# Engineering a nanobody against a RelE/StbE family toxin

The target was a bacterial type II toxin-antitoxin mRNA interferase toxin of the RelE/StbE family.

Target sequence: MTRVDLSPIKKELYKLPSFIILKLYRWIDGVEKDGIEEMRKIPGFHDEPLKGKRSGTRSIRLNRSYRAIYSEHSENDLEIICIEEVNKHEY

Starting nanobody, numbered sequentially rather than by an antibody scheme: EVQLVESGGGLVQAGGSLGLSCSASGLTSNFYSMGWYRQAPGKQREFVARIIVKDLAKYADTVKGRFTISRDNAKNTVYLQMNSLKPEDTAVYYCSSVDLNDNQYWGQGTLVTVSS

All structures and binding effects described here were predicted by a model, and experiments might show something different.

## CDR1 beside the target helix

Trial 1 made the swap Phe31→Gln in the binder's CDR1 and was predicted to be strongly deleterious. Phe31 had rested against Tyr25, Arg26 and Asp29 of a target helix, whereas the variant could not be placed reliably on the target. A flexible amide was probably a poor substitute for the broad face of a ring. The starting design remained the incumbent, the best design so far and the parent of the next trial.

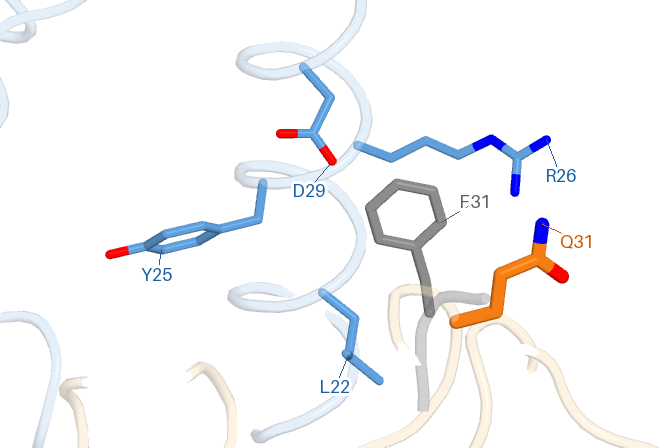
Phe31→Gln beside target Leu22, Tyr25, Arg26 and Asp29, with the old side chain gray, the new one orange and target residues blue. Dashes in these pictures mark polar contacts in a single prediction; the discussion ignores those that don't recur across predictions.

Trial 2 combined Phe31→Tyr, Ser33→Ala, Ile52→Thr and Leu100→Glu, a set predicted to be severely deleterious. Binder Ile52 had covered target Ser18, Ile21 and Leu22, and binder Leu100 had lain against target Leu22, Lys23 and Arg26. Both became more polar, but with four swaps and no dependable complex, the cause could not be assigned.

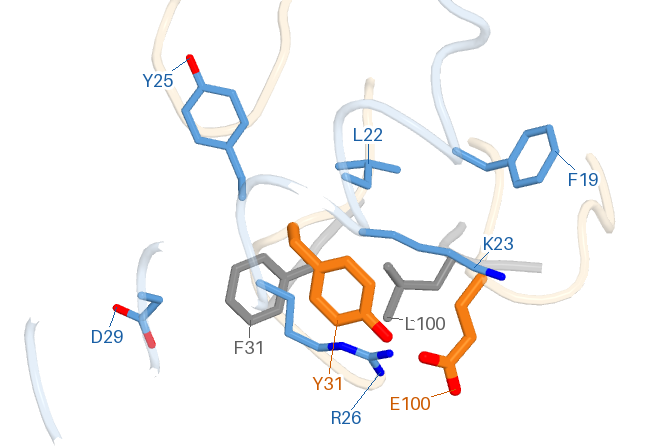
Phe31→Tyr and Leu100→Glu, overlaid on the earlier pose, near target Leu22, Tyr25 and Arg26.

## The loops around target Phe19 and Leu22

In trial 3, Asp99→Val in CDR3 was predicted to be highly deleterious. The aspartate had only grazed target Phe19 and Leu22, yet the variant had no well-defined binding mode. Direct contacts did not explain this, although a branched, nonpolar residue may have altered the loop's shape.

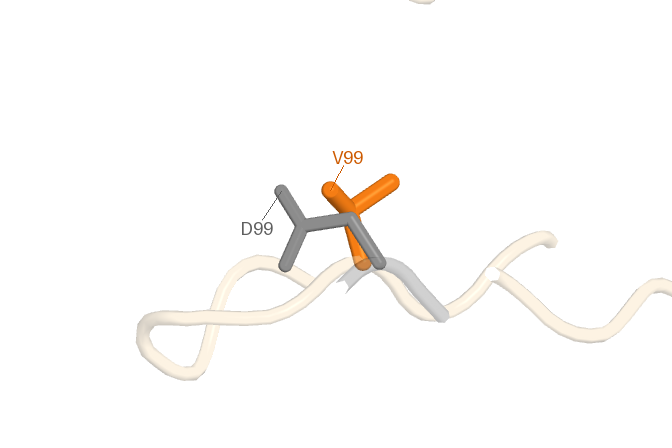
Asp99→Val in the binder, overlaid on the earlier pose.

Trial 4 introduced Lys54→Asn, Leu56→Gln, Asp99→Asn and Leu100→Thr, and the predicted effect was strongly deleterious. Binder Lys54 had leaned on target Tyr25, and binder Leu56 on target Ile21. Together with Leu100, they gave way to side chains with less hydrocarbon surface, which may explain why no convincing complex emerged.

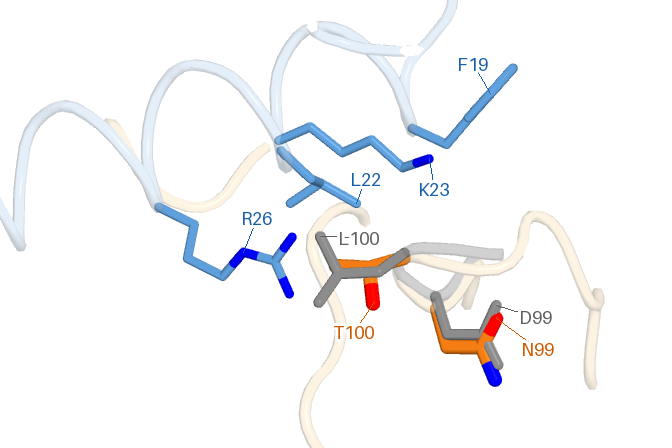
Leu100→Thr and Asp99→Asn, overlaid on the earlier pose, near target Phe19, Leu22, Lys23 and Arg26.

Tyr32→Phe, Val53→Ala, Val98→Leu and Asp99→Ser made up trial 5, which was predicted to be markedly deleterious. Of these binder residues, only Val98 had made substantial contact, with target Ser18; the others had brushed target Leu22. The variant's placement was uncertain, leaving crowding by leucine and disturbed loop structure as possible causes.

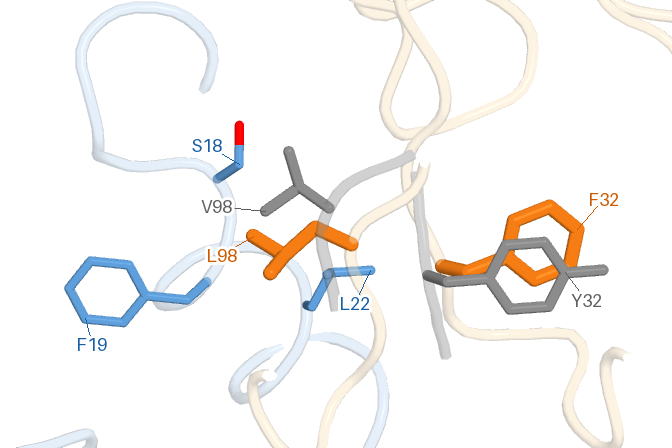
Val98→Leu and Tyr32→Phe near target Ser18, Phe19 and Leu22.

Trial 6 joined Tyr32→Phe, Ile52→Val, Val53→Pro and Leu100→Phe, with a severely deleterious predicted result. Binder Ile52 and Leu100 had both pressed on target Leu22, and no reliable arrangement replaced those contacts. Both positions stayed hydrophobic, so their altered shapes, or the backbone restriction imposed by proline, may have been responsible.

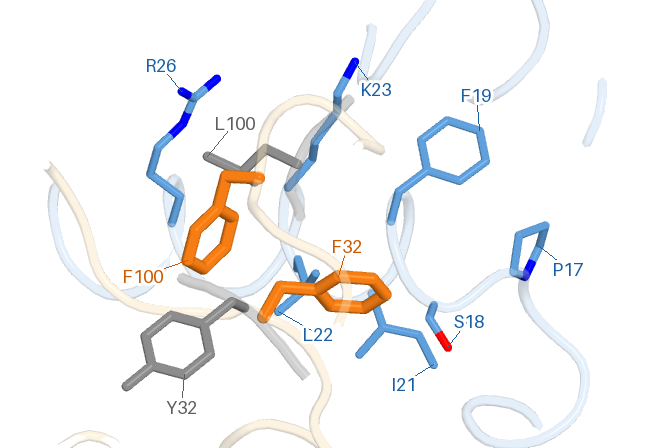
Leu100→Phe and Tyr32→Phe, overlaid on the earlier pose, near target Phe19, Leu22, Lys23 and Arg26.

## Binder position 31 and target Asp29

Trial 7 made the single swap Phe31→Tyr, which was predicted to be beneficial. The ring still lay against target Arg26 and Asp29, exchanged its contact with target Tyr25 for one with Leu22, and gained a hydrogen bond to Asp29. Tyrosine probably suited this site because it kept an aromatic face while offering a hydroxyl to the carboxylate. This design became the incumbent. The same swap had been part of trial 2, showing how a combination can conceal a useful change.

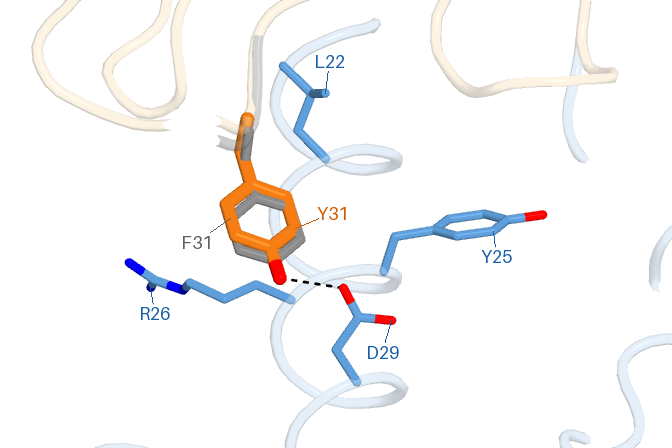
Phe31→Tyr beside target Leu22, Tyr25, Arg26 and Asp29.

## The CDR2 and CDR3 surfaces

Trial 8 added Val53→Glu, Leu56→Met, Ala57→Phe and Asp102→Trp and was predicted to be strongly deleterious. In the incumbent, binder Val53 met target Tyr25, Leu56 nestled among target Leu13, Tyr14 and Ile21, and Asp102 touched target Phe19. Binder Ala57 had no consistent partner. The variant lacked a trustworthy pose, perhaps because of the charge placed against an aromatic ring or the two bulky additions.

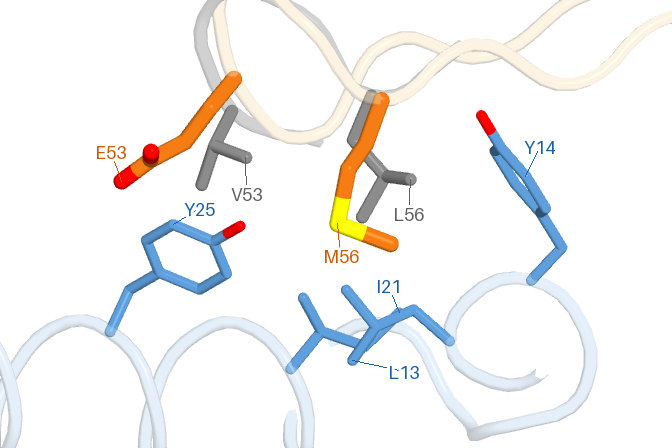
Leu56→Met and Val53→Glu, overlaid on the earlier pose, near target Leu13, Tyr14, Ile21 and Tyr25.

For trial 9, comprising Arg50→His, Ile52→Tyr, Leu56→Ile and Lys58→Trp, the prediction was highly deleterious. Binder Arg50 and Lys58 had lightly touched target Ser18 and Tyr14, respectively, while Ile52 and Leu56 shared target Ile21. Three new rings may have been more than CDR2 could accommodate, although no clear complex was available to show this.

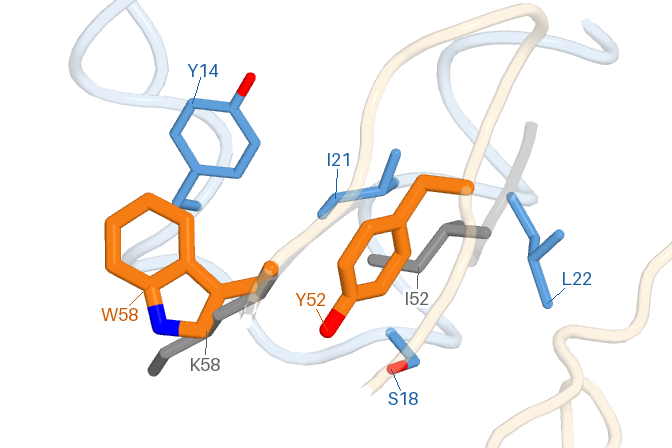
Ile52→Tyr and Lys58→Trp, overlaid on the earlier pose, near target Tyr14, Ser18, Ile21 and Leu22.

Trial 10 brought together Ile52→Thr, Asp99→Asn, Leu100→Asp and Asn101→Asp and was predicted to be beneficial. Binder Thr52 gave up isoleucine's contacts with target Ser18 and Ile21, kept Leu22, and both touched and hydrogen-bonded to target Tyr25. In CDR3, Asp100 stayed against target Leu22 and formed a salt bridge with target Arg26. Position 101, previously without a steady partner, formed another with target Lys23, while binder Asn99 remained peripheral.

Elsewhere, binder Arg50 gained hydrogen bonds to target Ser18 and the backbone of target Tyr14. Binder Tyr31 reached target Tyr25, and binder Val98 lost its close contact with target Ser18. Matching acidic residues to the basic helix plausibly helped, but no single swap could be credited. All four passed into the incumbent.

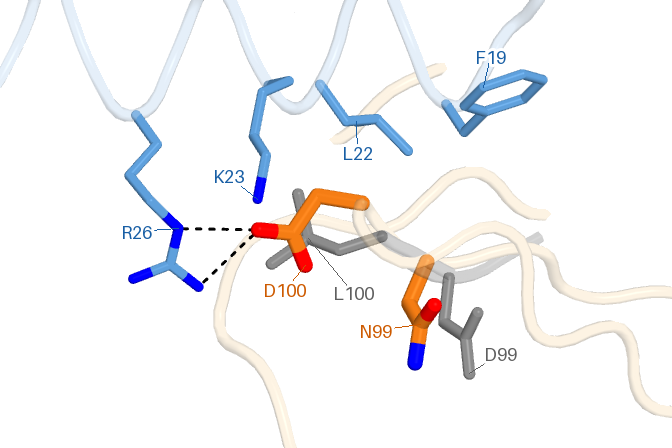
Leu100→Asp and Asp99→Asn near target Phe19, Leu22, Lys23 and Arg26.

## CDR1 from position 29 to 33

Trial 11 tested Ser29→Gly, Tyr31→Phe, Ser33→Asn and Asp102→Pro, which together were predicted to be severely deleterious. The swaps removed two hydroxyls, from binder Ser29 and Tyr31, residues that had hydrogen-bonded to target Arg26 and Asp29, respectively. Glycine and proline could also have changed loop flexibility, and the variant's uncertain placement left these explanations unresolved.

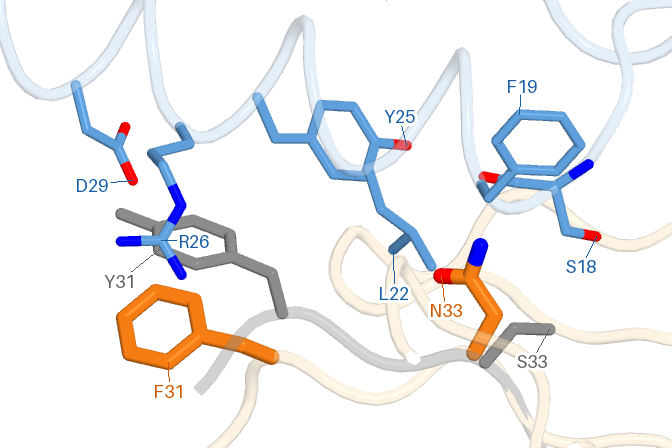
Tyr31→Phe and Ser33→Asn, overlaid on the earlier pose, near target Ser18, Leu22, Arg26 and Asp29.

Tyr32→His, in trial 12, was predicted to be neutral. Either ring merely skimmed target Leu22, consistent with a small direct role at the interface. The incumbent kept Tyr32.

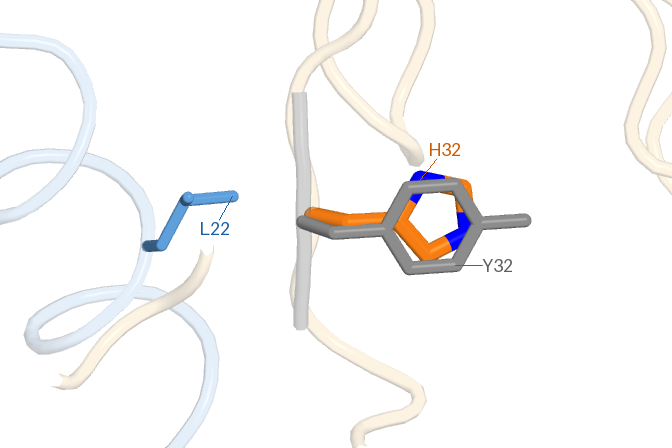
Tyr32→His beside target Leu22.

Trial 13 paired Asn30→Asp with Ser33→Ala, and the pair was predicted to be beneficial. Binder position 30 had no stable contact before or after, and position 33 stayed only marginally in touch with target Ser18 and Leu22. The contacts therefore did not explain the gain, although longer-range attraction to the basic helix was one possibility. Both swaps were carried forward.

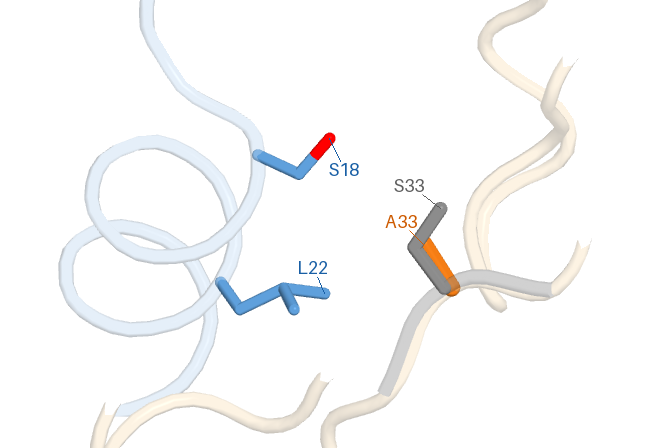
Ser33→Ala beside target Ser18 and Leu22.

In trial 14, Ser29→Asp with Tyr31→Phe was predicted to be strongly deleterious. As in trial 11, the binder's hydrogen-bonding partners for target Arg26 and Asp29 were replaced together, and no credible complex resulted. The repetition suggested that at least one of these bonds mattered, without separating their contributions.

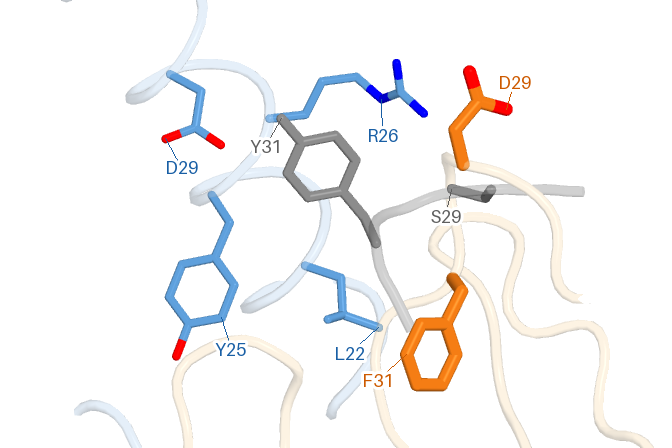
Tyr31→Phe and Ser29→Asp, overlaid on the earlier pose, near target Tyr25, Arg26 and Asp29.

## The target's aromatic residues

Trial 15 combined Tyr31→Glu, Thr52→Phe, Val98→Thr and Asp102→Ile and was predicted to be markedly deleterious. Binder Tyr31 and Thr52 had both rested on target Tyr25, and each had supplied a hydrogen bond to the helix. The new contacts could not be established, but glutamate may have repelled target Asp29, and phenylalanine put a large ring in place of a small hydroxyl-bearing side chain.

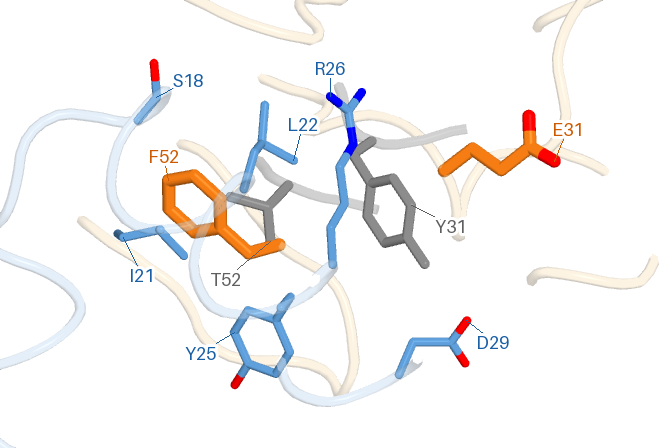
Tyr31→Glu and Thr52→Phe near target Leu22, Tyr25, Arg26 and Asp29.

The predicted effect of Asp102→Asn in trial 16 was neutral. Asparagine sat against target Phe19 just as aspartate had, suggesting that this contact did not need a negative charge. The incumbent retained Asp102.

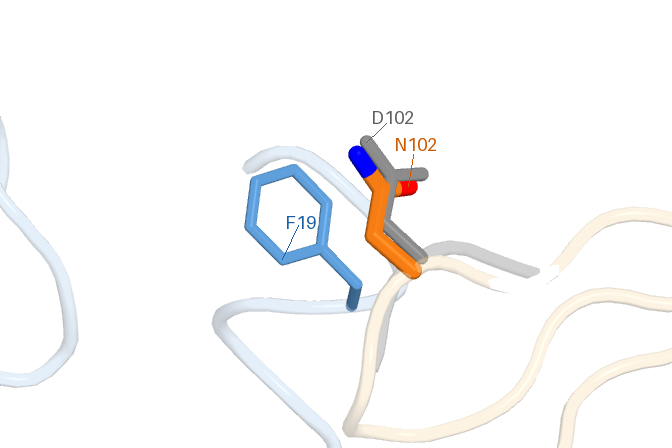
Asp102→Asn beside target Phe19.

Trial 17 made the swaps Tyr32→Phe and Thr52→Ser, predicted together to be highly deleterious. Binder position 32 still just grazed target Leu22. Ser52, however, lost threonine's close fit against target Leu22 and Tyr25 and its hydrogen bond to Tyr25, making only glancing contact with target Ile21 and Leu22. Binder Arg50 lost its bond to the target Tyr14 backbone, and binder Leu56 came away from target Leu13 and Ile21.

New contacts from binder Val53 to target Leu22 and from binder Asp100 to target Lys23 did not compensate. Threonine's methyl group may have helped to seat CDR2, although the accompanying swap prevented a firm assignment.

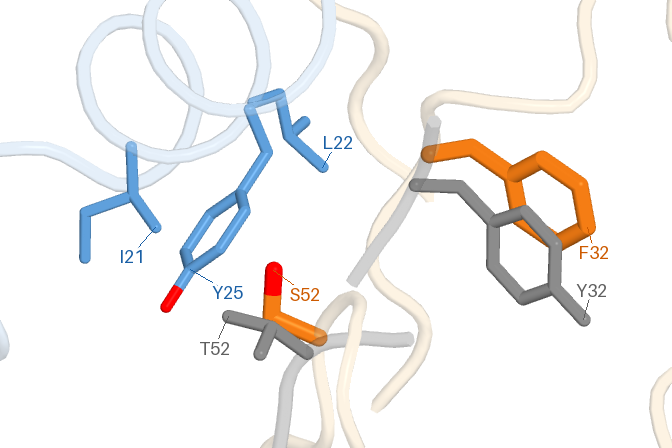
Thr52→Ser and Tyr32→Phe near target Ile21, Leu22 and Tyr25.

Trial 18 coupled Leu56→Tyr with Asp102→Asn and was predicted to be strongly deleterious. Binder Tyr56 touched target Tyr14 and hydrogen-bonded to its backbone, but lacked leucine's contacts with target Leu13 and Ile21. Target Tyr14 lost its bond to binder Arg50 and its contact with binder Lys58, and binder Thr52 lost its bond to target Tyr25. Binder Asp100 gained packing and a salt bridge with target Lys23, evidently too little in return. Because Asp102→Asn alone had been neutral and preserved the contact with target Phe19, the tyrosine was the likely cause.

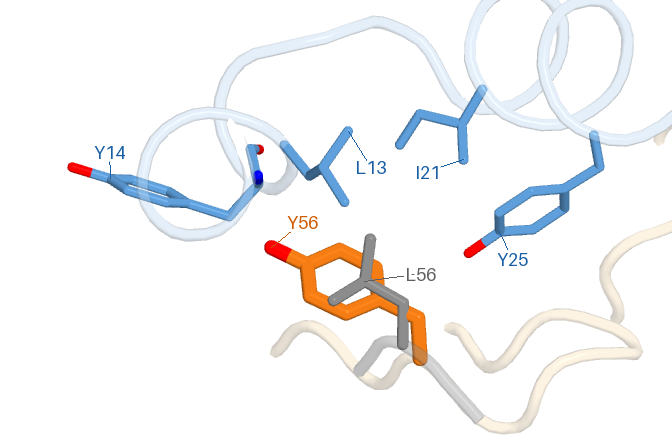
Leu56→Tyr beside target Leu13, Tyr14, Ile21 and Tyr25.

## The interface as a whole

The best design was the incumbent from trial 13. It carried Asn30→Asp, Phe31→Tyr, Ser33→Ala, Ile52→Thr, Asp99→Asn, Leu100→Asp and Asn101→Asp. Together these were predicted to be strongly beneficial relative to the start, and the interface was modelled with confidence.

Final nanobody: EVQLVESGGGLVQAGGSLGLSCSASGLTSDYYAMGWYRQAPGKQREFVARITVKDLAKYADTVKGRFTISRDNAKNTVYLQMNSLKPEDTAVYYCSSVNDDDNQYWGQGTLVTVSS

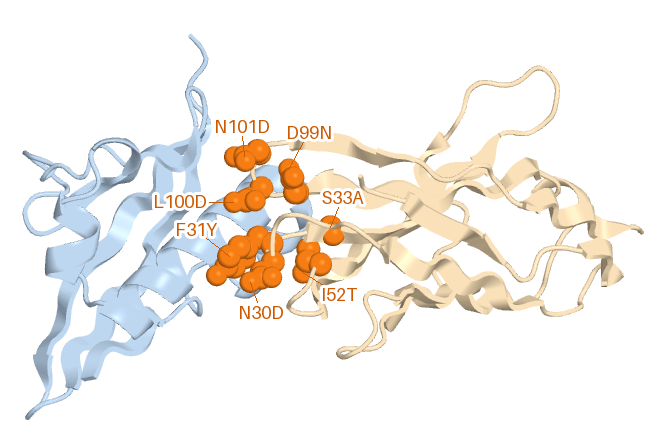
The final complex, with the target pale blue, the binder pale orange and side chains that differ from the start as orange spheres.

Along the target helix, the predictions favored packing combined with matched polar groups. Binder position 31 was best served by tyrosine, which covered target Tyr25 and Arg26 and hydrogen-bonded to target Asp29. Binder Ser29 and Asp100 engaged target Arg26 through a hydrogen bond and a salt bridge. The more acidic CDR3 was favored as part of a combination, although the salt bridge from Asp101 to target Lys23 was not among the final contacts. Position 102 accepted either aspartate or asparagine against target Phe19.

In CDR2, the favored design placed a small, branched hydrogen-bonding residue, Thr52, against target Leu22 and Tyr25, and an aliphatic one, Leu56, among target Leu13, Tyr14 and Ile21. Binder Val53 and Lys54 also lay on target Tyr25, with the lysine pairing with target Asp29. Binder Arg50 hydrogen-bonded to target Ser18 and the Tyr14 backbone, while binder Lys58 rested on that same tyrosine.

The predictions argued most directly against glutamine at binder position 31, valine at 99 and tyrosine at 56. With less certainty, because the swaps came in groups, they also disfavored serine or an aromatic ring at 52 and the joint removal of the hydroxyls at 29 and 31.